The target was a calcium-dependent cell adhesion molecule 1 membrane-binding domain-containing protein from Arsenophonus: MSNNQEQLAIRFLNKTGDGFPYRAFIRVHGIDEAAYIDSDKDFVTVGKILDDNMQHVAHLVIYDRYNLVKFNTATYFEYNATENQIEVNSDTLPLELEFERVDGFRFNLLLKNDD

The starting design was a 76-residue minibinder with three helices: HISEEEAYRIIREQKEVKKEIKRVMAEKGISEKRFKEIRKRAFDEALERAREEGREESPSLYLDQLRALLEELKAQ

Co-folded model of the target and the binder:
């Protein structure tokens, strides 16, 4: 096994226009360390998802500028070995949250208005 | 703290409640504007209850919000 295998990475972007900082917390089953991702910063490496055809459930929490919970939900990621990329389920997210693919292993997590 | 089985249960139940919300909206003819008003109130109230009970970090919070929304839509 090579330590240079592609890893899931997420960048959290505030698209609401409110100018406030937010922080995302994500813990993916099968990845030992949870990640904290400040809004409007660079990508944060979350970890490897190696098991083909297995859904890795994830706990996603968004904190506002006062460190109060704004959103708290579950989703999942899946490694697609055929396409060598990660898939993410957005169906269970609040309307204000969206994963936007940047490439096979990197996503922007968008915080949006519910319009 | 959440087990894989609990997370899958939460995800499945969220999908089921979302389906029922769509059905009730169609059945009662609820406009998009009124839906957004009801959703905001139901979600804010469920979040307030979770904070009072120390549960706002529970992964079931969004599910609880969806259930509260469904109940308010049924009451229209």
């Amino acid at each position: 096994m090579s330590n240079n295998q592609e890893q899931l990475a997420i960048r959290f972007l505030n698209k609401t226009g409110d100018g406030f900082p937010y922080r995302a917390f994500i813990r993916v089953h099968g990845i030992d360390e949870a990640a904290y991702i400040d809004s409007d910063k660079d990508f944060v490496t979350v970890g490897k998802i190696l098991d083909d055809n297995m859904q890795h459930v994830a706990h996603l929490v968004i904190y506002d500028r006062y460190n109060l919970v704004k959103f708290n939900t579950a989703t999942y990621f899946e490694y697609n070995a055929t396409e060598n990329q990660i898939e993410v389920n957005s169906d269970t997210l609040p309307l204000e949250l969206e994963f936007e693919r940047v490439d096979g292993f990197r996503f922007n997590l968008l915080l949006k208005n519910d319009d | 703290h959440i087990s894989e089985e609990e997370a899958y249960r939460i995800i499945r139940e969220q999908k089921e409640v979302k389906k029922e919300i769509k059905r009730v909206m169609a059945e009662k003819g609820i406009s998009e504007k009124r839906f957004k008003e009801i959703r905001k109130r139901a979600f804010d109230e469920a979040l307030e209850r979770a904070r009072e009970e120390g549960r706002e970090e529970s992964p079931s919070l969004y599910l609880d919000q969806l259930r509260a929304l469904l109940e308010e839509l049924k009451a229209q």

The site consisted of target strands and the residues around them. Binder helix 1 lay across target V57, A74, T75 and Y76, reaching from H29 to D91 and T92. Helix 2 met target L95 and the acidic E96 and D114, while the following loop and the start of helix 3 hydrogen-bonded to target N72. All structures and binding outcomes here were computed, and none was measured.

## Candidate 1: K18N, S58Y, P59T

Binder K18 had hydrogen-bonded to the backbone of target D91 and L93. In the binder loop, the S58 backbone had bonded to target N72, and P59 had rested on target H59. Together, K18N, S58Y and P59T were predicted to be detrimental to binding relative to the starting design. No reliable pose emerged, and the loss could not be assigned to any one mutation.

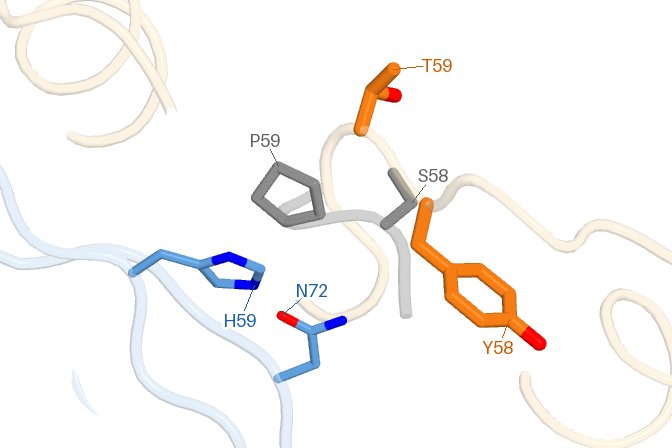
S58Y and P59T are overlaid on the earlier pose, with old side chains in gray, new ones in orange and target H59 and N72 in blue. In every panel, a dashed line is a polar contact in that particular model; the text goes by what most predictions agree on, which may be fewer bonds.

## Candidate 2: P59L

P59L alone replaced the proline lying against target H59. The variant behaved in the model as a severely compromised binder, and its placement was uncertain. Proline restricts the backbone, so it may have shaped the loop for bonding to target N72 in a way leucine could not.

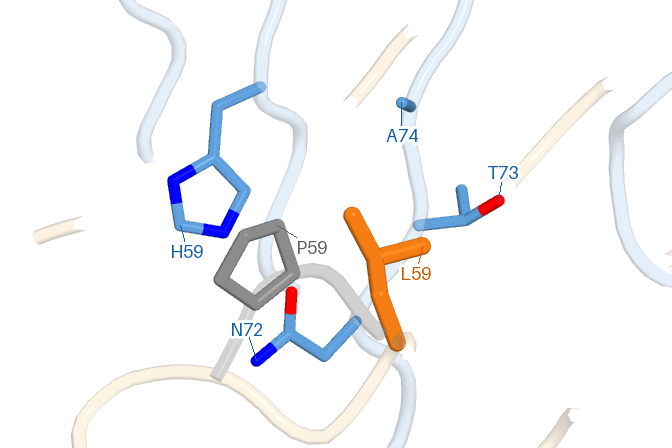
P59L is overlaid on the earlier pose beside target H59, N72, T73 and A74.

## Candidate 3: I10M

I10M changed a helix 1 residue that only grazed target A74. Compared with the running best, this binder showed a large loss of predicted affinity. It could not be placed reliably, and the faint original contact did not explain so large an effect.

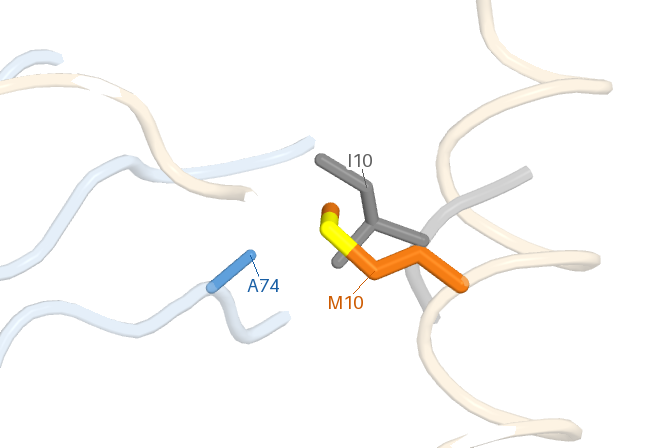
I10M is shown with target A74.

## Candidate 4: L61Y

L61Y replaced a helix 3 leucine that sat against target N72. The mutation was predicted to harm binding relative to the running best. The new contacts were unresolved, but an aromatic ring may have been too bulky beside the backbone bonds to target N72.

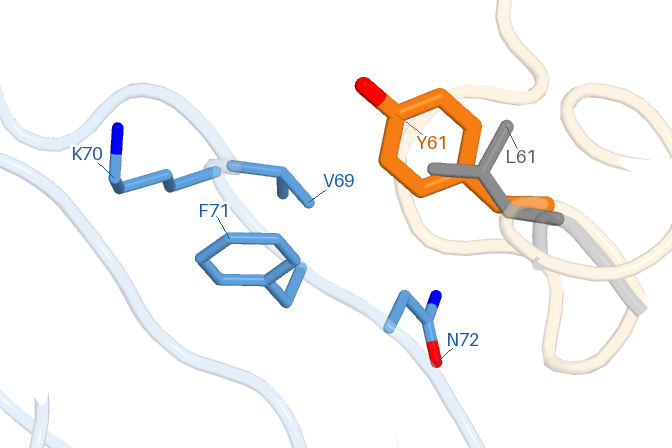
L61Y is shown near target V69, K70, F71 and N72.

## Candidate 5: L47R

L47R put a charge on helix 2 where leucine had brushed target V69. The variant behaved as a weaker binder in the prediction and had no dependable pose. Arginine may have suited this partly nonpolar spot poorly, particularly with the positive target K70 nearby.

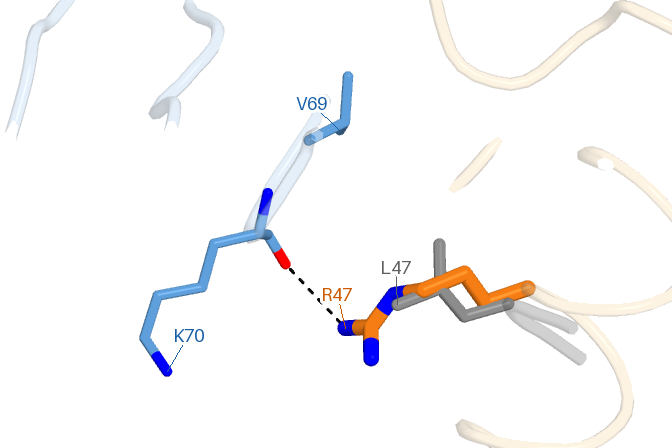
L47R appears beside target V69 and K70.

## Candidate 6: Y62R

Y62R removed a helix 3 ring that lay against target T73, L93 and P94, at a position whose backbone bonded to that of target N72. Computed affinity fell far below that of the running best. No pose was trustworthy, but a flexible, charged side chain was probably a poor substitute for a ring covering leucine and proline.

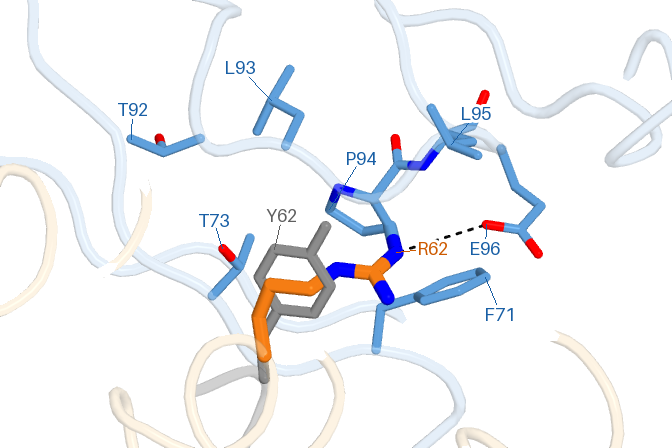
Y62R is shown among target residues including T73, L93 and P94.

## Candidate 7: E4R

E4R reversed the charge of a helix 1 residue that leaned on target H29. It was predicted to be strongly beneficial for binding and became the running best. R4 kept the contact with target H29 and added M54. Elsewhere, binder I10 settled onto target A74, and binder K15 left target T92. Arginine's longer reach probably helped, and its charge may have suited a target that was acidic overall.

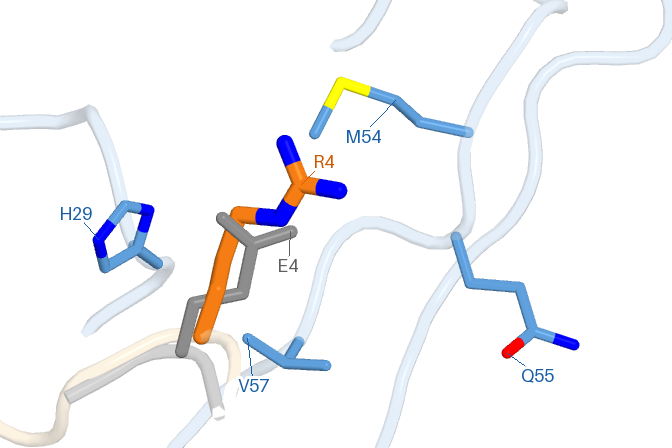
E4R is shown with target H29, M54, Q55 and V57.

## Candidate 8: I10T

I10T put a smaller, polar residue in place of the isoleucine now resting on target A74. The variant was modelled as a much poorer binder than the running best, with no settled pose. Since methionine had also fared badly, the position seemed to need isoleucine's shape as well as its nonpolar character.

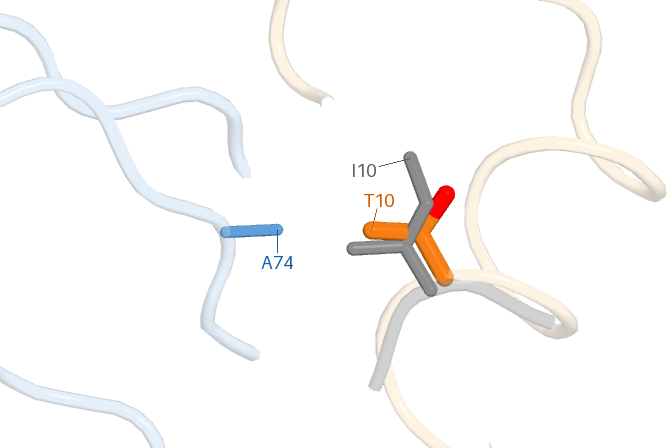
I10T appears next to target A74.

## Candidate 9: K15H, E57D, Y62I

Binder K15 had skimmed target Y76, and binder E57 had hydrogen-bonded to target Y63 and, through its backbone, N72. Binder Y62 had covered target T73, L93 and P94. With K15H, E57D and Y62I, predicted affinity dropped sharply from the running best, and the complex was ill defined. Given Y62R, losing the ring was a plausible cause, though this candidate did not isolate it.

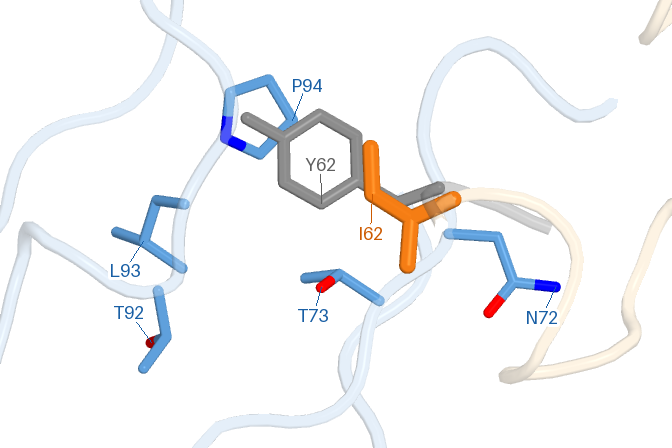
Y62I is overlaid on the earlier pose near target N72, T73, L93 and P94.

## Candidate 10: H1E, A7F, Y62Q

H1E altered a residue bonded to target R27, A7F enlarged one seated on target V57, and Y62Q removed the ring from target T73, L93 and P94. The set was predicted to be highly detrimental relative to the running best and gave no reliable structure. Crowding at binder position 7 or the missing tyrosine could each have contributed.

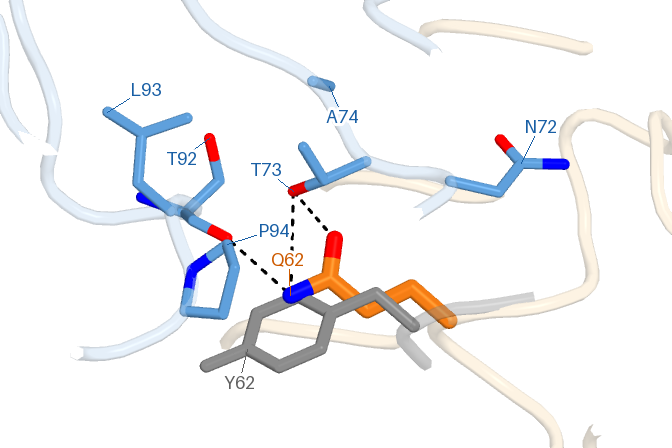
Y62Q is shown with target N72, T73, L93 and P94.

## Candidate 11: H1Q

H1Q replaced the terminal histidine, which both touched and hydrogen-bonded to target R27. In the model, the variant behaved much like the running best, and it was not kept. Q1 still lay against target R27 without the bond, while binder Q14 gained a bond to the target T92 backbone. The histidine's bond therefore seemed dispensable or offset.

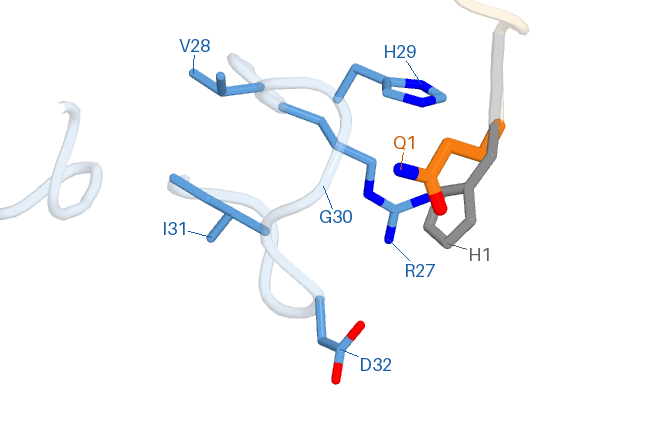
H1Q appears beside the target stretch from R27 to D32.

## Candidate 12: R39P

R39P replaced a helix 2 arginine that lay on target L95 and formed a salt bridge with E96. This binder showed a large loss of computed affinity against the running best, and its contacts could not be assigned. Proline could not supply the salt bridge and probably distorted the helix as well.

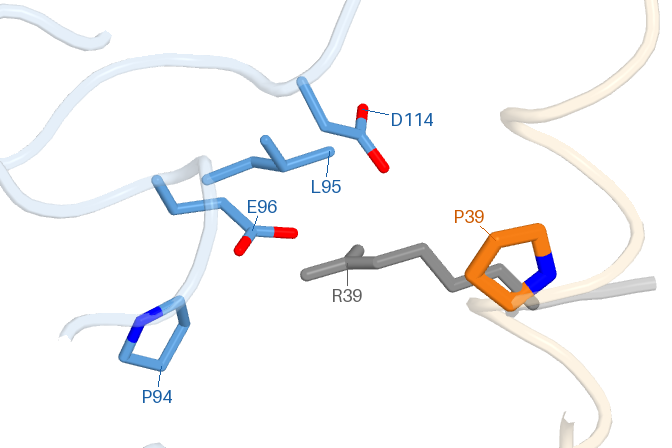
R39P is overlaid on the earlier pose near target P94, L95, E96 and D114.

## Candidate 13: K15L, A46E, E57K

K15L changed a residue at the margin of target Y76, A46E one with no lasting target contact, and E57K one bonded to target Y63 and N72. The combination was predicted to benefit binding, and all three mutations joined the running best.

L15 rested on target D91, E46 stayed off the target, and K57 kept the backbone bond to target N72 but lost Y63. Binder Q14 gained a bond to the target T92 backbone, and binder R51 met target L68. Better seating of the helices may have outweighed the lost bond, but no single mutation could be credited.

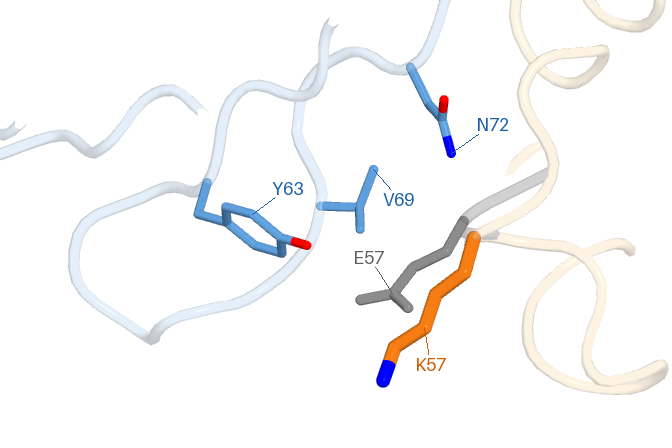
E57K is shown with target Y63, V69 and N72.

## Candidate 14: S58E

S58E changed a loop serine whose backbone bonded to target N72. The variant behaved as an improved binder in the prediction and became the running best. E58 kept the same bond, while binder K36 lost its hold on target D114. These contacts did not explain the gain.

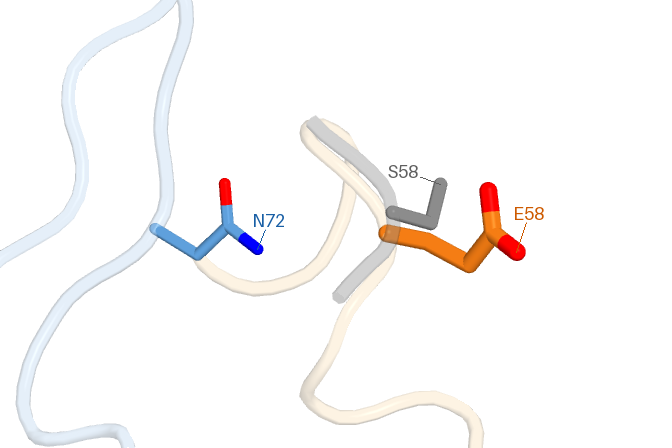
S58E appears beside target N72.

## Candidate 15: I11F

I11F enlarged a helix 1 residue nestled against target A74, T75 and Y76. Predicted affinity was far lower than for the running best, and no clear pose formed. The ring was probably too large for the space between the binder helix and the target strand.

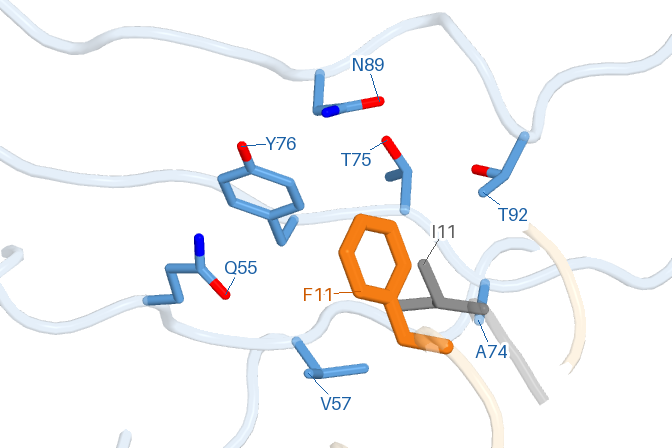
I11F is shown among target residues including V57, A74, T75 and Y76.

## Candidate 16: D44E

D44E lengthened an acidic helix 2 residue that made no stable target contact. It was predicted to be roughly neutral relative to the running best and was not carried forward. E44 also stayed clear of the target, which probably explained why this conservative change mattered little.

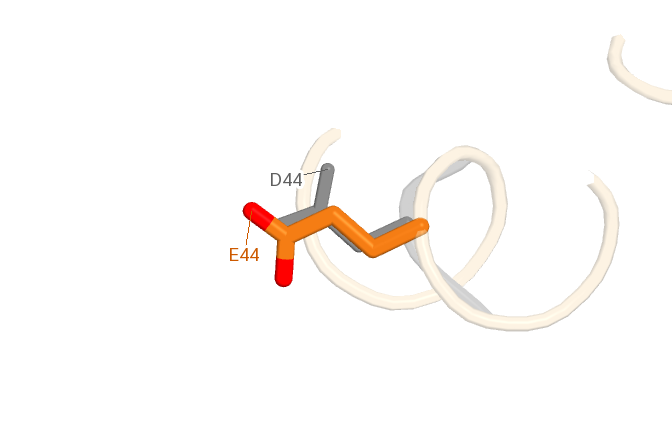
D44E is shown with no target residue close enough to draw.

## Candidate 17: Y8K, E56D, L61A

Binder Y8 had lain on target Q55 and V57 and bonded to the Q55 backbone. Binder E56 had touched target V69 and made a backbone bond to N72, which binder L61 also contacted. The variant with Y8K, E56D and L61A was modelled as an improved binder and became the running best.

K8 only grazed target V57, A61 only grazed target N72, and D56 kept just its backbone bond. Binder Y62 lost a bond to the target L93 backbone. However, binder K36, F43 and L47 gained packing against target D114, F71 and K70, respectively. The smaller side chains may together have let helix 2 move closer, though their separate effects were unknown.

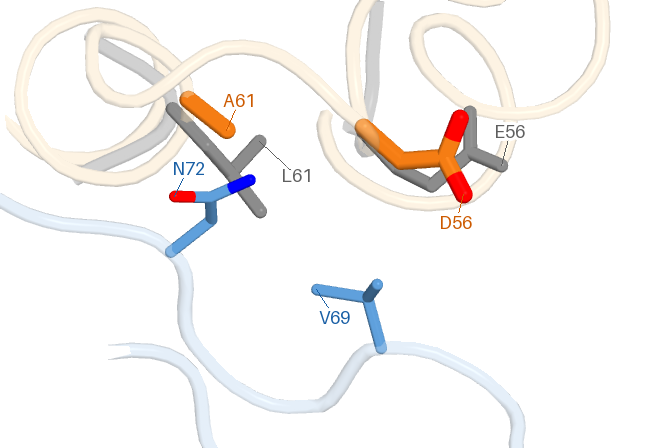
E56D and L61A are shown with target V69 and N72.

## Candidate 18: K36R

K36R replaced a helix 2 lysine that touched target D114 and D115 and bonded to the D114 backbone. Predicted affinity was essentially unchanged from the running best, so lysine stayed. R36 kept the target D114 contacts and added a salt bridge there but lost D115, a trade that may have cancelled out.

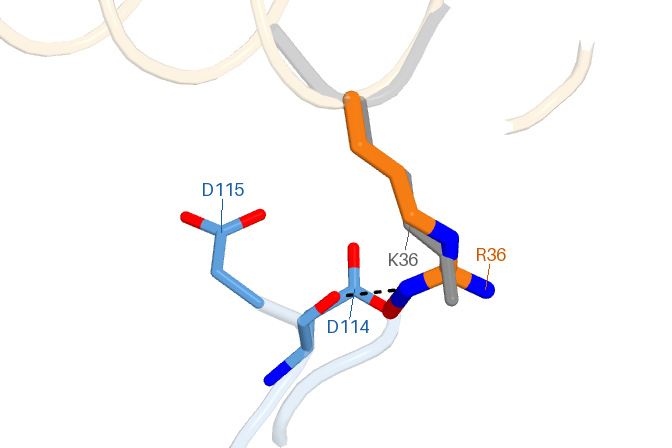
K36R appears beside target D114 and D115.

## The final design

The best design overall was candidate 17: HISREEAKRIIREQLEVKKEIKRVMAEKGISEKRFKEIRKRAFDEELERAREEGRDKEPSAYLDQLRALLEELKAQ

It carried E4R, Y8K, K15L, A46E, E56D, E57K, S58E and L61A. Its interface was modelled with confidence, and it was predicted to bind far better than the start.

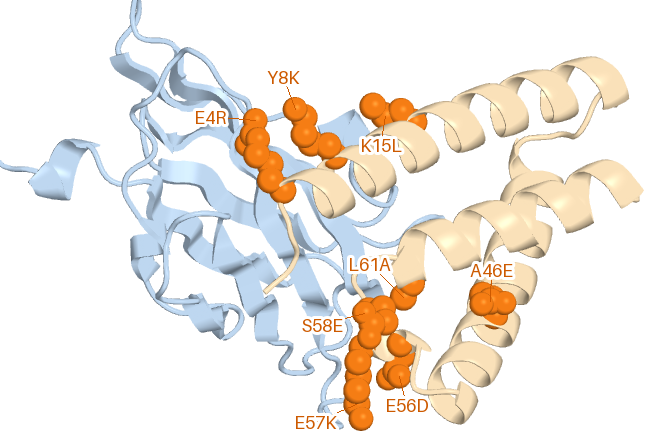
The final complex shows the target in pale blue, the binder in pale orange and the side chains changed from the start as orange spheres.

## What the predictions favored

On binder helix 1, the predictions favored arginine at position 4, reaching target H29 and M54, and isoleucines at 10 and 11 against the target strand around A74. Binder A7 sat on target V57, while the polar Q14 and K18 bonded to the target backbone across D91 to L93. On helix 2, they favored R39 beside target E96 and D114, leucine over arginine at 47, and either lysine or arginine at 36.

Binder positions 56 to 58 held target N72 through their backbone and accepted several charged side chains, with glutamate preferred to serine at 58. Next to them, the favored binders kept P59 on target H59 and the Y62 ring on target T73, L93 and P94, while alanine was compatible with binder position 61. The changes to avoid were aromatic bulk at binder positions 11 and 61, methionine or threonine at 10, proline at 39, and loss of P59 or Y62.